# Side-chain requirements of a nanobody designed against a Bacillota histidine kinase

The binder, a 118-residue nanobody, covered a surface of a Bacillota histidine kinase formed mainly by β-strands. Small valine, threonine and serine side chains lay there among charged glutamate, lysine and arginine residues, offering both nonpolar contact and hydrogen-bond partners. All structures and binding effects described here were predicted, and none was measured.

Target sequence: MDSIKLTLPTKPEYVSLARLTIASVANNMGFSIGDVEDLKVAVSEACTNALNHSKNTDTTYDLTYVVENNKLVFTVTDRGIGFEPETVAKPDLNGQQLGGFGLFIIKSLMDRVEIVSERGSGTSITMIKNLSTTHEI

Starting nanobody: QVQLVESGGGLVQPGGSLRLSCVASGFTLDFSYMNWFRQAPGKEREFVAGVLVHTDALYYADSVKGRFTVSRDDAKNTVYLQMNSLKPEDTGVYYCKRRDILEGEDLWGQGTQVTVSS

Predicted starting complex, target first:
Amino acid sequence: MDSIKLTLPTKPEYVSLARLTIASVANNMGFSIGDVEDLKVAVSEACTNALNHSKNTDTTYDLTYVVENNKLVFTVTDRGIGFEPETVAKPDLNGQQLGGFGLFIIKSLMDRVEIVSERGSGTSITMIKNLSTTHEI
Amino acid sequence: QVQLVESGGGLVQPGGSLRLSCVASGFTLDFSYMNWFRQAPGKEREFVAGVLVHTDALYYADSVKGRFTVSRDDAKNTVYLQMNSLKPEDTGVYYCKRRDILEGEDLWGQGTQVTVSS
Repeated sequence: MDSIKLTLPTKPEYVSLARLTIASVANNMGFSIGDVEDLKVAVSEACTNALNHSKNTDTTYDLTYVVENNKLVFTVTDRGIGFEPETVAKPDLNGQQLGGFGLFIIKSLMDRVEIVSERGSGTSITMIKNLSTTHEI
Repeated sequence: QVQLVESGGGLVQPGGSLRLSCVASGFTLDFSYMNWFRQAPGKEREFVAGVLVHTDALYYADSVKGRFTVSRDDAKNTVYLQMNSLKPEDTGVYYCKRRDILEGEDLWGQGTQVTVSS
């Protein structure tokens, strides 16, 4: 089980490092070109979420990429404002809140999404994509 | 058999300390969100604290921040809740919960009683 960890400044220009990293990891695992693009979109949306929900005192957020046998597990963690888990049960169509269009996009592209959040502690979004040799999305 | 067993509860005076243990059997802690919840009589079960194991991210309810600490010992497959500066409001049954991040399944322990009174 290989684990890759990044700590990125809370600035938009560094989201590209998260994308390059996931593309490299996913290519080495043998994901299809389409799946690699989906992973890049998902990690970009998750990083943008971390940027939007950071506190003024939060200068960084973290990514963890874990390579499993048949899946990539990656988590974006911020120490921002957080929220009560129950408030994301129903999607909001305006795209400005936690669970807006970004979260819809992530859920549509990943096989599984787990969100851990507590008010005042921050948010972790864990995304899981299964490696498939016979399936294309 | 997959299970969680809590221990370490008891009767303690206000201002005292307790350490709860949650021993996991039948799975390793990897890819788990390990949580503590508590339930006072007549109230709903409420989140206390947790750790997302593969990232080590920690989460605390506002009511316990600075007083409670989550830790773990992977060799013993155990999660701990260190509770300091206990208040009567901390009284309740404390449950260990595992959320399997890979499969999305929840597992609950049977709970351990914590009573804070003079």

Residues were numbered sequentially along each chain, without an antibody numbering scheme. In the starting model, Phe31 of the binder's CDR1 loop lay against target Met1, Val66, Glu68 and Val73, while His54 and Thr55 of CDR2 met target Thr75. Binder Tyr33, Phe47 and Tyr59 together covered target Val116 and Glu118, and Arg99 and Ile101 of CDR3 engaged the region around target Arg112 and Glu114. Each mutant carried one or more swaps in the binder and was compared with the template, meaning the best design up to that point.

(1) Leu52Trp + Arg99Gly was predicted to impair binding severely. In the template, binder Leu52 grazed target Thr75, Ser124 and Thr126, and binder Arg99 formed a salt bridge with target Glu114, despite lying near the positive target Arg112. The mutant could not be placed reliably on the target. Crowding by the indole ring and removal of the salt bridge were both plausible causes, but their effects could not be separated.

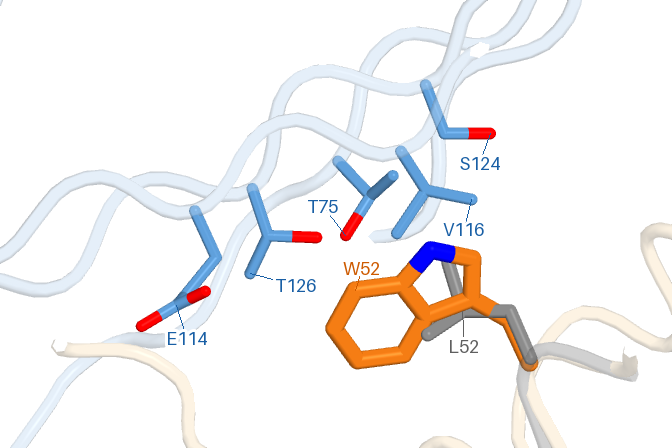
Leu52Trp overlaid on the template pose, with the old side chain in gray, the new one in orange, and target Thr75, Glu114, Val116, Ser124 and Thr126 in blue. Throughout, dashed lines are the polar contacts of just the one model drawn; some don't hold up in repeat predictions, and the text doesn't count them.

(2) The Ile101His mutant was a far poorer predicted binder. Binder Ile101 had hydrogen-bonded through its backbone to target Arg112 and rested against target Glu114 and Thr126. No dependable binding geometry emerged with histidine, which suggested that a flat, polar ring was a poor substitute for the branched hydrocarbon.

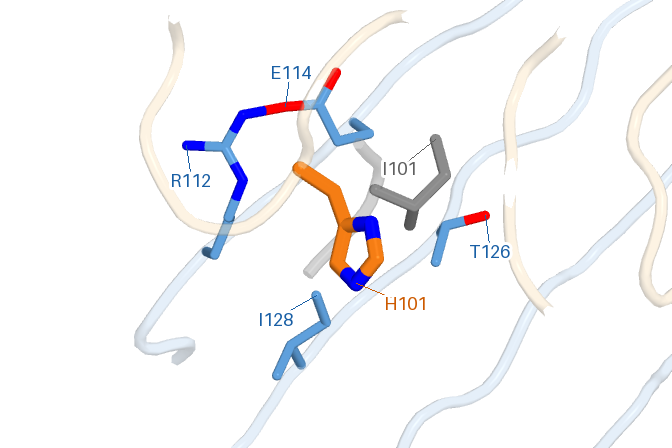
Ile101His superimposed on the template pose, beside target Arg112, Glu114, Thr126 and Ile128.

(3) Phe31His + Gly104Arg was computed to be highly unfavorable. Binder Phe31 had covered the partly nonpolar patch around target Val66 and Val73, while binder Gly104 had lightly contacted target Arg112 and Glu114. The mutant's position was uncertain. Histidine may have been too polar for the patch, or the new arginine may have added unwelcome bulk and charge near target Arg112.

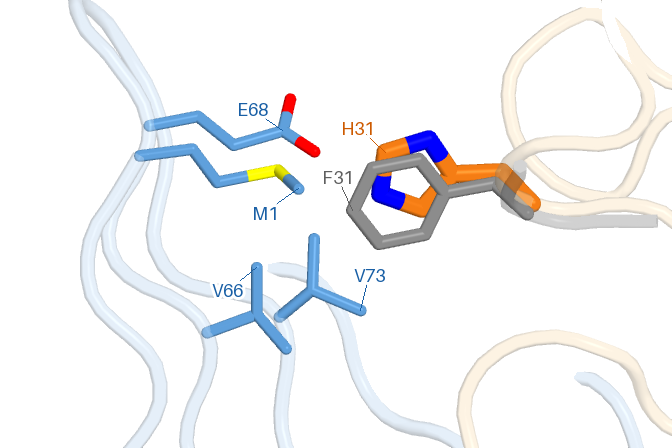
Phe31His with target Met1, Val66, Glu68 and Val73.

(4) Leu102Asp was expected to reduce affinity. The binder's leucine had made only glancing contact with target Lys71, Val73, Arg112 and Ile128, and the mutant gave no trustworthy complex. Although the basic neighbors might have attracted a carboxylate, the site appeared to prefer a hydrocarbon, perhaps because lysine and arginine also have long nonpolar stems.

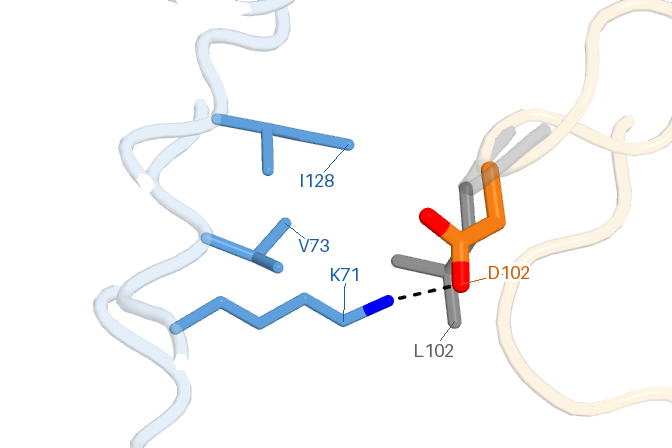
Leu102Asp near target Lys71, Val73 and Ile128.

(5) Ile101Pro was predicted to impair binding greatly. Binder Ile101 had used its main chain to hydrogen-bond with target Arg112, whereas proline lacks an amide hydrogen and restricts backbone geometry. Distortion of this part of CDR3 was a reasonable inference, although the mutant's contacts could not be established.

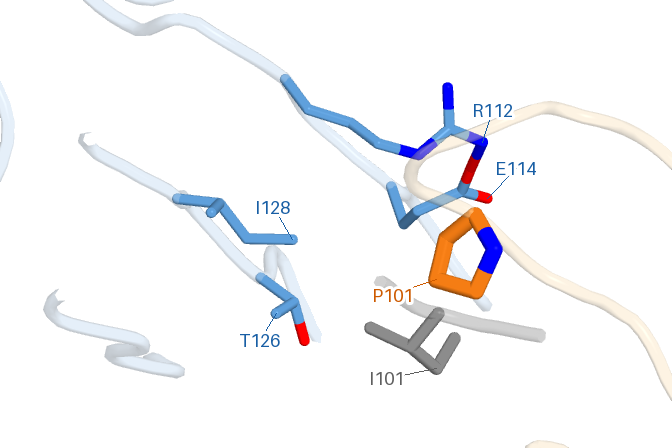
Ile101Pro laid over the template pose, with target Arg112, Glu114, Thr126 and Ile128.

(6) Tyr59Ala gave a much poorer predicted binder. Binder Tyr59 had lain across target Val116 and Glu118 and hydrogen-bonded to target Ser124. Alanine offered neither the broad ring nor the hydroxyl, which probably explained why no well-defined complex was obtained.

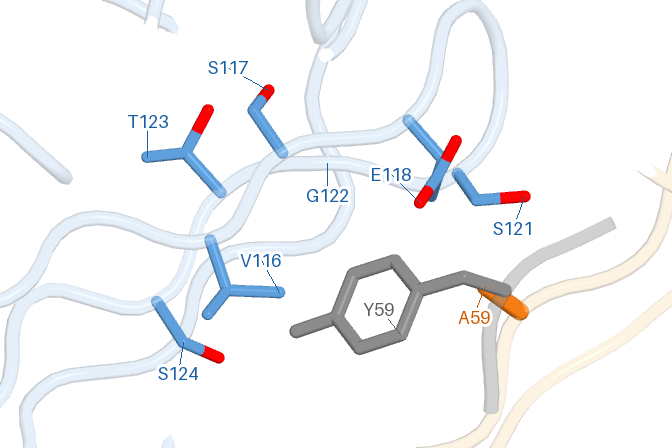
Tyr59Ala facing target residues that include Val116, Glu118, Ser121 and Ser124.

(7) The pair Arg99Lys + Asp100Leu was computed to be unfavorable. Binder Arg99 had paired with target Glu114, and binder Asp100 had just reached target Arg112. The new contacts were unresolved. Lysine kept the positive charge but changed its reach and hydrogen-bonding geometry, while leucine removed a negative charge near the target arginine, so either swap could have been responsible.

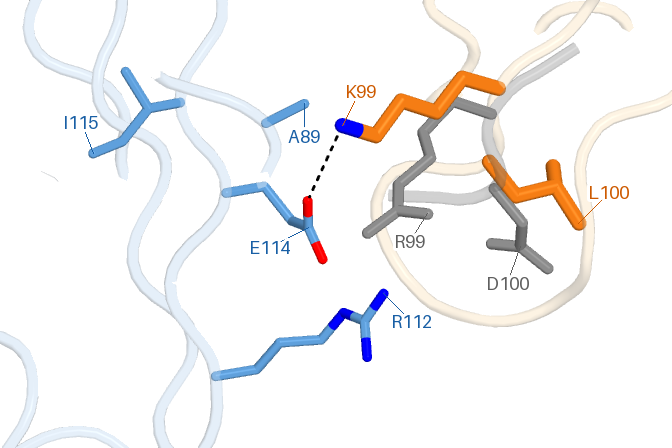
Arg99Lys + Asp100Leu with target Ala89, Arg112, Glu114 and Ile115.

(8) Leu29Ile + Glu103Thr was predicted to improve binding greatly, and both swaps entered the template. Binder residue 29 made no persistent target contact before or after, and binder residue 103 only brushed target Arg112 in either form. Elsewhere, binder Tyr59 gained contact with target Ser121, and binder Leu102 settled against target Lys71. The β-branched replacements may have adjusted the loop conformations, but their own contacts did not explain the gain, and neither could be credited alone.

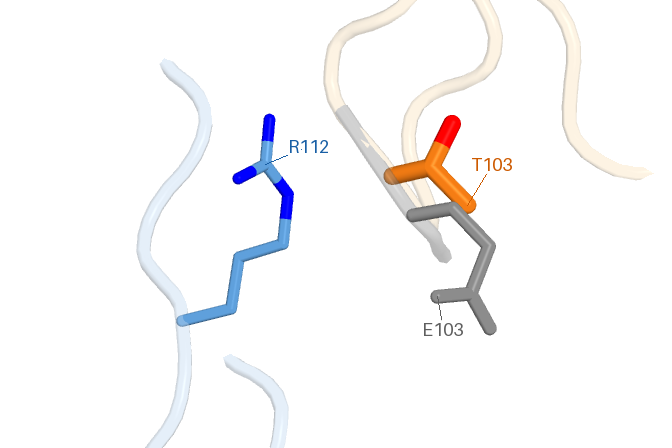
Glu103Thr beside target Arg112.

(9) Phe31Leu was expected to enhance affinity and was carried forward with the preceding pair. The binder's leucine kept contact with target Met1 and Glu68 but gave up the ring's packing against target Val66 and Val73. Meanwhile, binder Tyr59 gained a hydrogen bond to the backbone of target Ser124. The smaller side chain may have let the rest of the binding face sit more comfortably.

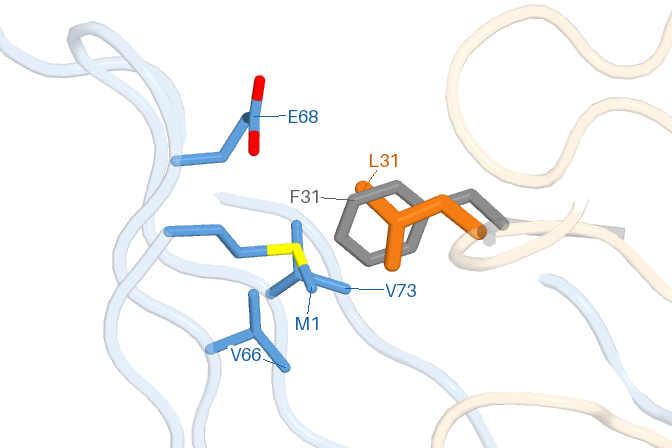
Phe31Leu next to target Met1, Val66, Glu68 and Val73.

(10) With Leu31Trp + Leu102Gly, the nanobody became a far poorer predicted binder. In the template, binder Leu31 met target Met1 and Glu68, and binder Leu102 leaned on target Lys71. The mutant had no reliable placement. Added bulk in CDR1 could have contributed, as could lost packing and greater flexibility in CDR3.

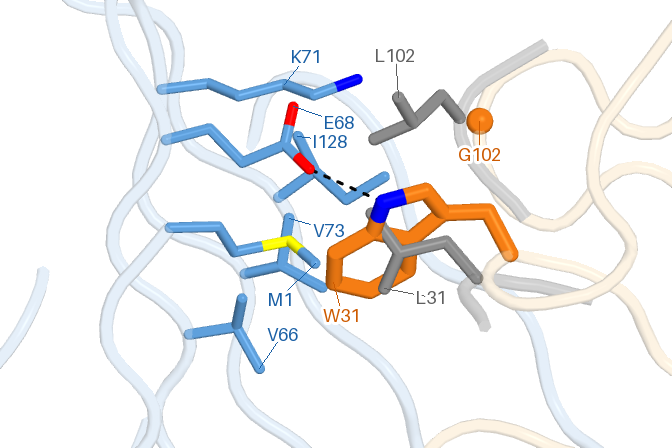
Leu31Trp + Leu102Gly with target Met1, Val66, Glu68, Lys71, Val73 and Ile128.

(11) Ala57Arg was computed to be strongly unfavorable. The binder's alanine had scarcely reached target Thr77 and Ser124. Arginine pressed against target Thr77 and hydrogen-bonded to the backbone of target Ser121, but it also brought positive charge close to target Arg79, and binder Ile101 lost its backbone hydrogen bond to target Arg112. Repulsion and the disturbance of CDR3 apparently outweighed the new contacts.

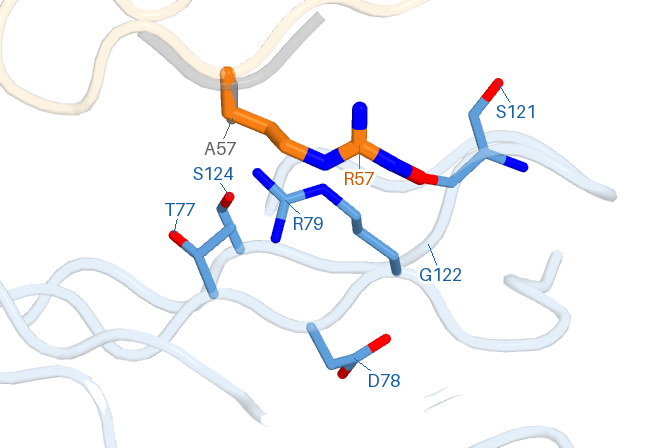
Ala57Arg among target residues that include Thr77, Arg79, Ser121 and Ser124.

(12) Leu52Ile was expected to reduce affinity sharply. Binder Leu52 had only skimmed target Thr75, Ser124 and Thr126, yet its isomer yielded no convincing complex. Such light contacts did not account for the size of the effect. Branching closer to the backbone may have altered the shape of CDR2.

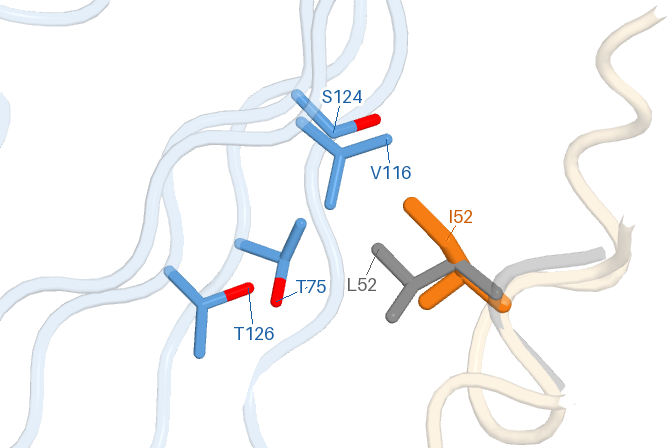
Leu52Ile opposite target Thr75, Val116, Ser124 and Thr126.

(13) His54Gln + Thr55Tyr was predicted to impair binding substantially. Binder His54 had rested on target Val66 and hydrogen-bonded to target Thr75, which binder Thr55 also contacted. How the mutant would sit remained unclear. Glutamine can form hydrogen bonds but lacks the ring, and tyrosine is much larger than threonine, so either might have spoiled a close fit.

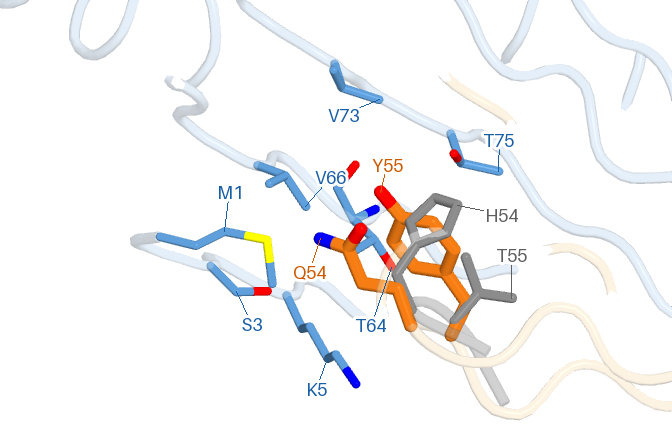
His54Gln + Thr55Tyr overlaid on the template pose, near target residues including Lys5, Thr64, Val66 and Thr75.

(14) A much poorer predicted binder resulted from His54Phe + Tyr59Glu. Phenylalanine could not reproduce the hydrogen bond from binder His54 to target Thr75. Glutamate removed the binder ring that had covered target Val116 and Glu118, and it may also have been repelled by the latter. These explanations remained tentative because the swaps came together and the complex was poorly defined.

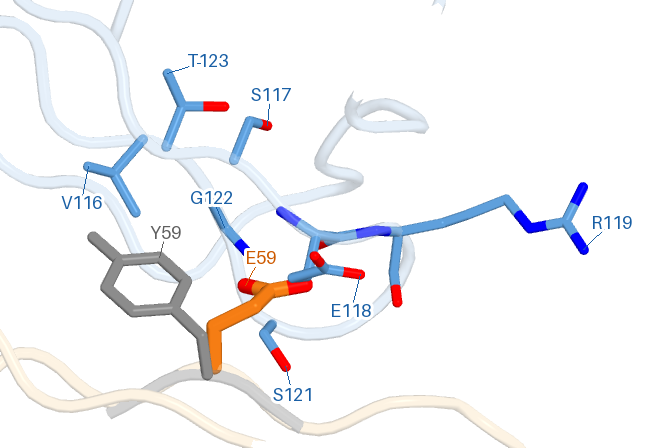
Tyr59Glu superimposed on the template pose, with target residues including Val116, Glu118, Arg119 and Ser121.

(15) Leu31Trp on its own was computed to be very unfavorable. The binder's tryptophan retained contact with target Met1 and Glu68, added a hydrogen bond to the latter, and reached target Val66 and Val73. However, binder Asp30 lost its packing against target Met1, binder Asp56 lost its salt bridge to target Lys5, and binder Tyr59 lost its bond to the backbone of target Ser124. Together with mutant 9, this suggested that an aromatic residue here gained local contact at the expense of the wider interface.

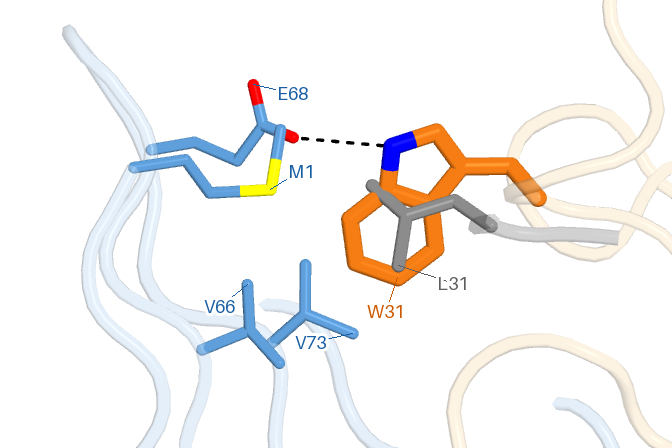
Leu31Trp alongside target Met1, Val66, Glu68 and Val73.

(16) Leu52Met + Ile101Glu was expected to reduce affinity greatly. Binder Leu52 had lightly met target Thr75, Ser124 and Thr126, and binder Ile101 had supplied the backbone bond to target Arg112. No credible arrangement was found for the mutant. A carboxylate near target Glu114 could have been repelled, but binder position 52 had already proved sensitive, so methionine might also have contributed.

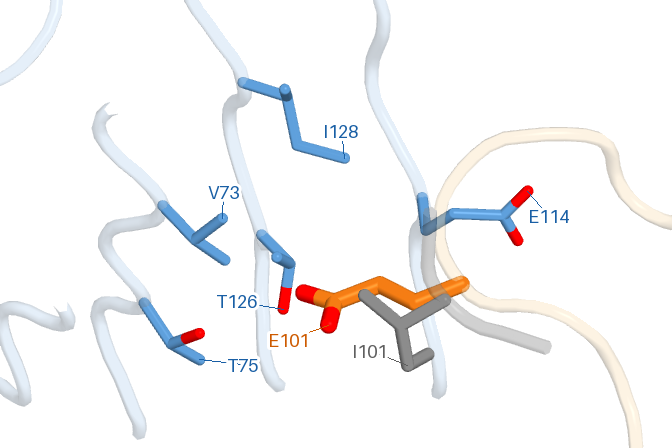
Ile101Glu laid over the template pose, with target Val73, Thr75, Glu114, Thr126 and Ile128.

(17) The swap His54Ser was predicted to impair binding severely. The binder lost the histidine's packing against target Val66 and its hydrogen bond to target Thr75, and serine made only marginal contact with target Lys5, Thr64 and Val66. New contact between binder Thr55 and target Thr64 did not compensate. Serine was presumably too short to serve either of the ring's roles.

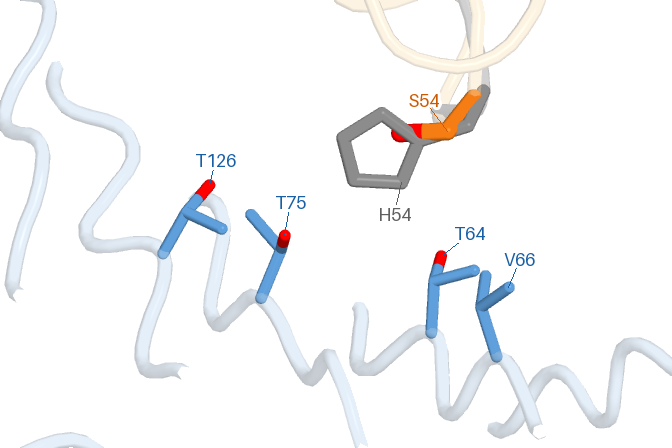
His54Ser with target Thr64, Val66, Thr75 and Thr126.

(18) Thr55Asn + Tyr59Leu produced a far poorer predicted binder. Binder Thr55 had sat against target Thr75, while binder Tyr59 had covered target Val116 and Glu118 and bonded to both the side chain and backbone of target Ser124. The mutant's contacts could not be assigned. Leucine's lack of a ring and hydroxyl was a likely cost, consistent with mutant 6, although asparagine may also have fitted less well.

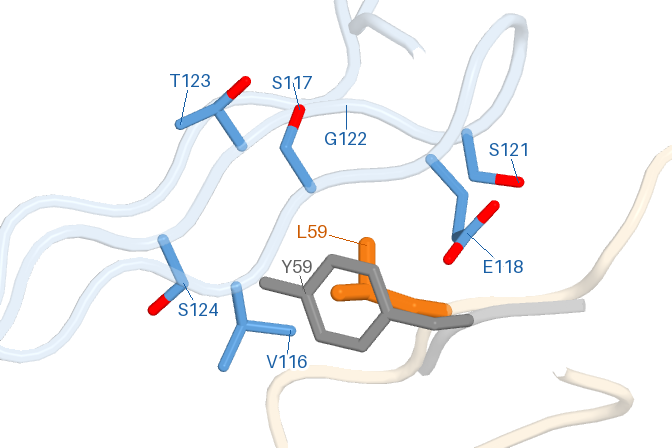
Tyr59Leu beside target residues including Val116, Glu118, Ser121 and Ser124.

The best design overall carried Leu29Ile + Phe31Leu + Glu103Thr. It was a far better predicted binder than the starting nanobody, and its interface was modelled with confidence.

Final nanobody: QVQLVESGGGLVQPGGSLRLSCVASGFTIDLSYMNWFRQAPGKEREFVAGVLVHTDALYYADSVKGRFTVSRDDAKNTVYLQMNSLKPEDTGVYYCKRRDILTGEDLWGQGTQVTVSS

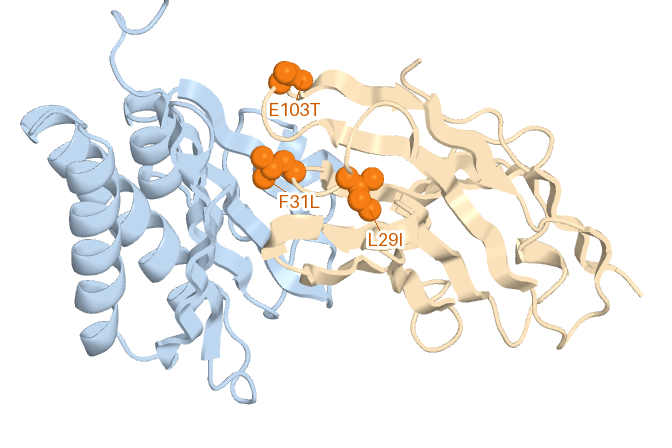
The final complex, with the target in pale blue, the binder in pale orange, and the side chains changed by Leu29Ile + Phe31Leu + Glu103Thr as orange spheres.

On this target, the predictions favored side chains that combined packing with a well-placed hydrogen bond: tyrosine at binder position 59 for target Val116, Glu118 and Ser124, and histidine at binder position 54 for target Val66 and Thr75. They also favored particular aliphatic shapes in the binder, namely leucine at 31, 52 and 102, and isoleucine at 101, whose backbone bonded to target Arg112. Binder Ile29 and Thr103 were favored as a pair, probably through indirect effects. Salt bridges from binder Asp56 to target Lys5 and from binder Arg99 to target Glu114 supported the modelled interface, as did contacts from binder Asp30, Tyr33, Phe47, Thr55 and Tyr60, although none of these residues was swapped alone.

In the binder, the predictions argued against tryptophan at 31, isoleucine at 52, shortened side chains at 54 or 59, histidine or proline at 101, aspartate at 102, and arginine at 57, where it approached target Arg79. Overall, they favored preserving the hydrogen bonds and charge pairs spread across the strands over enlarging one side chain for extra local contact.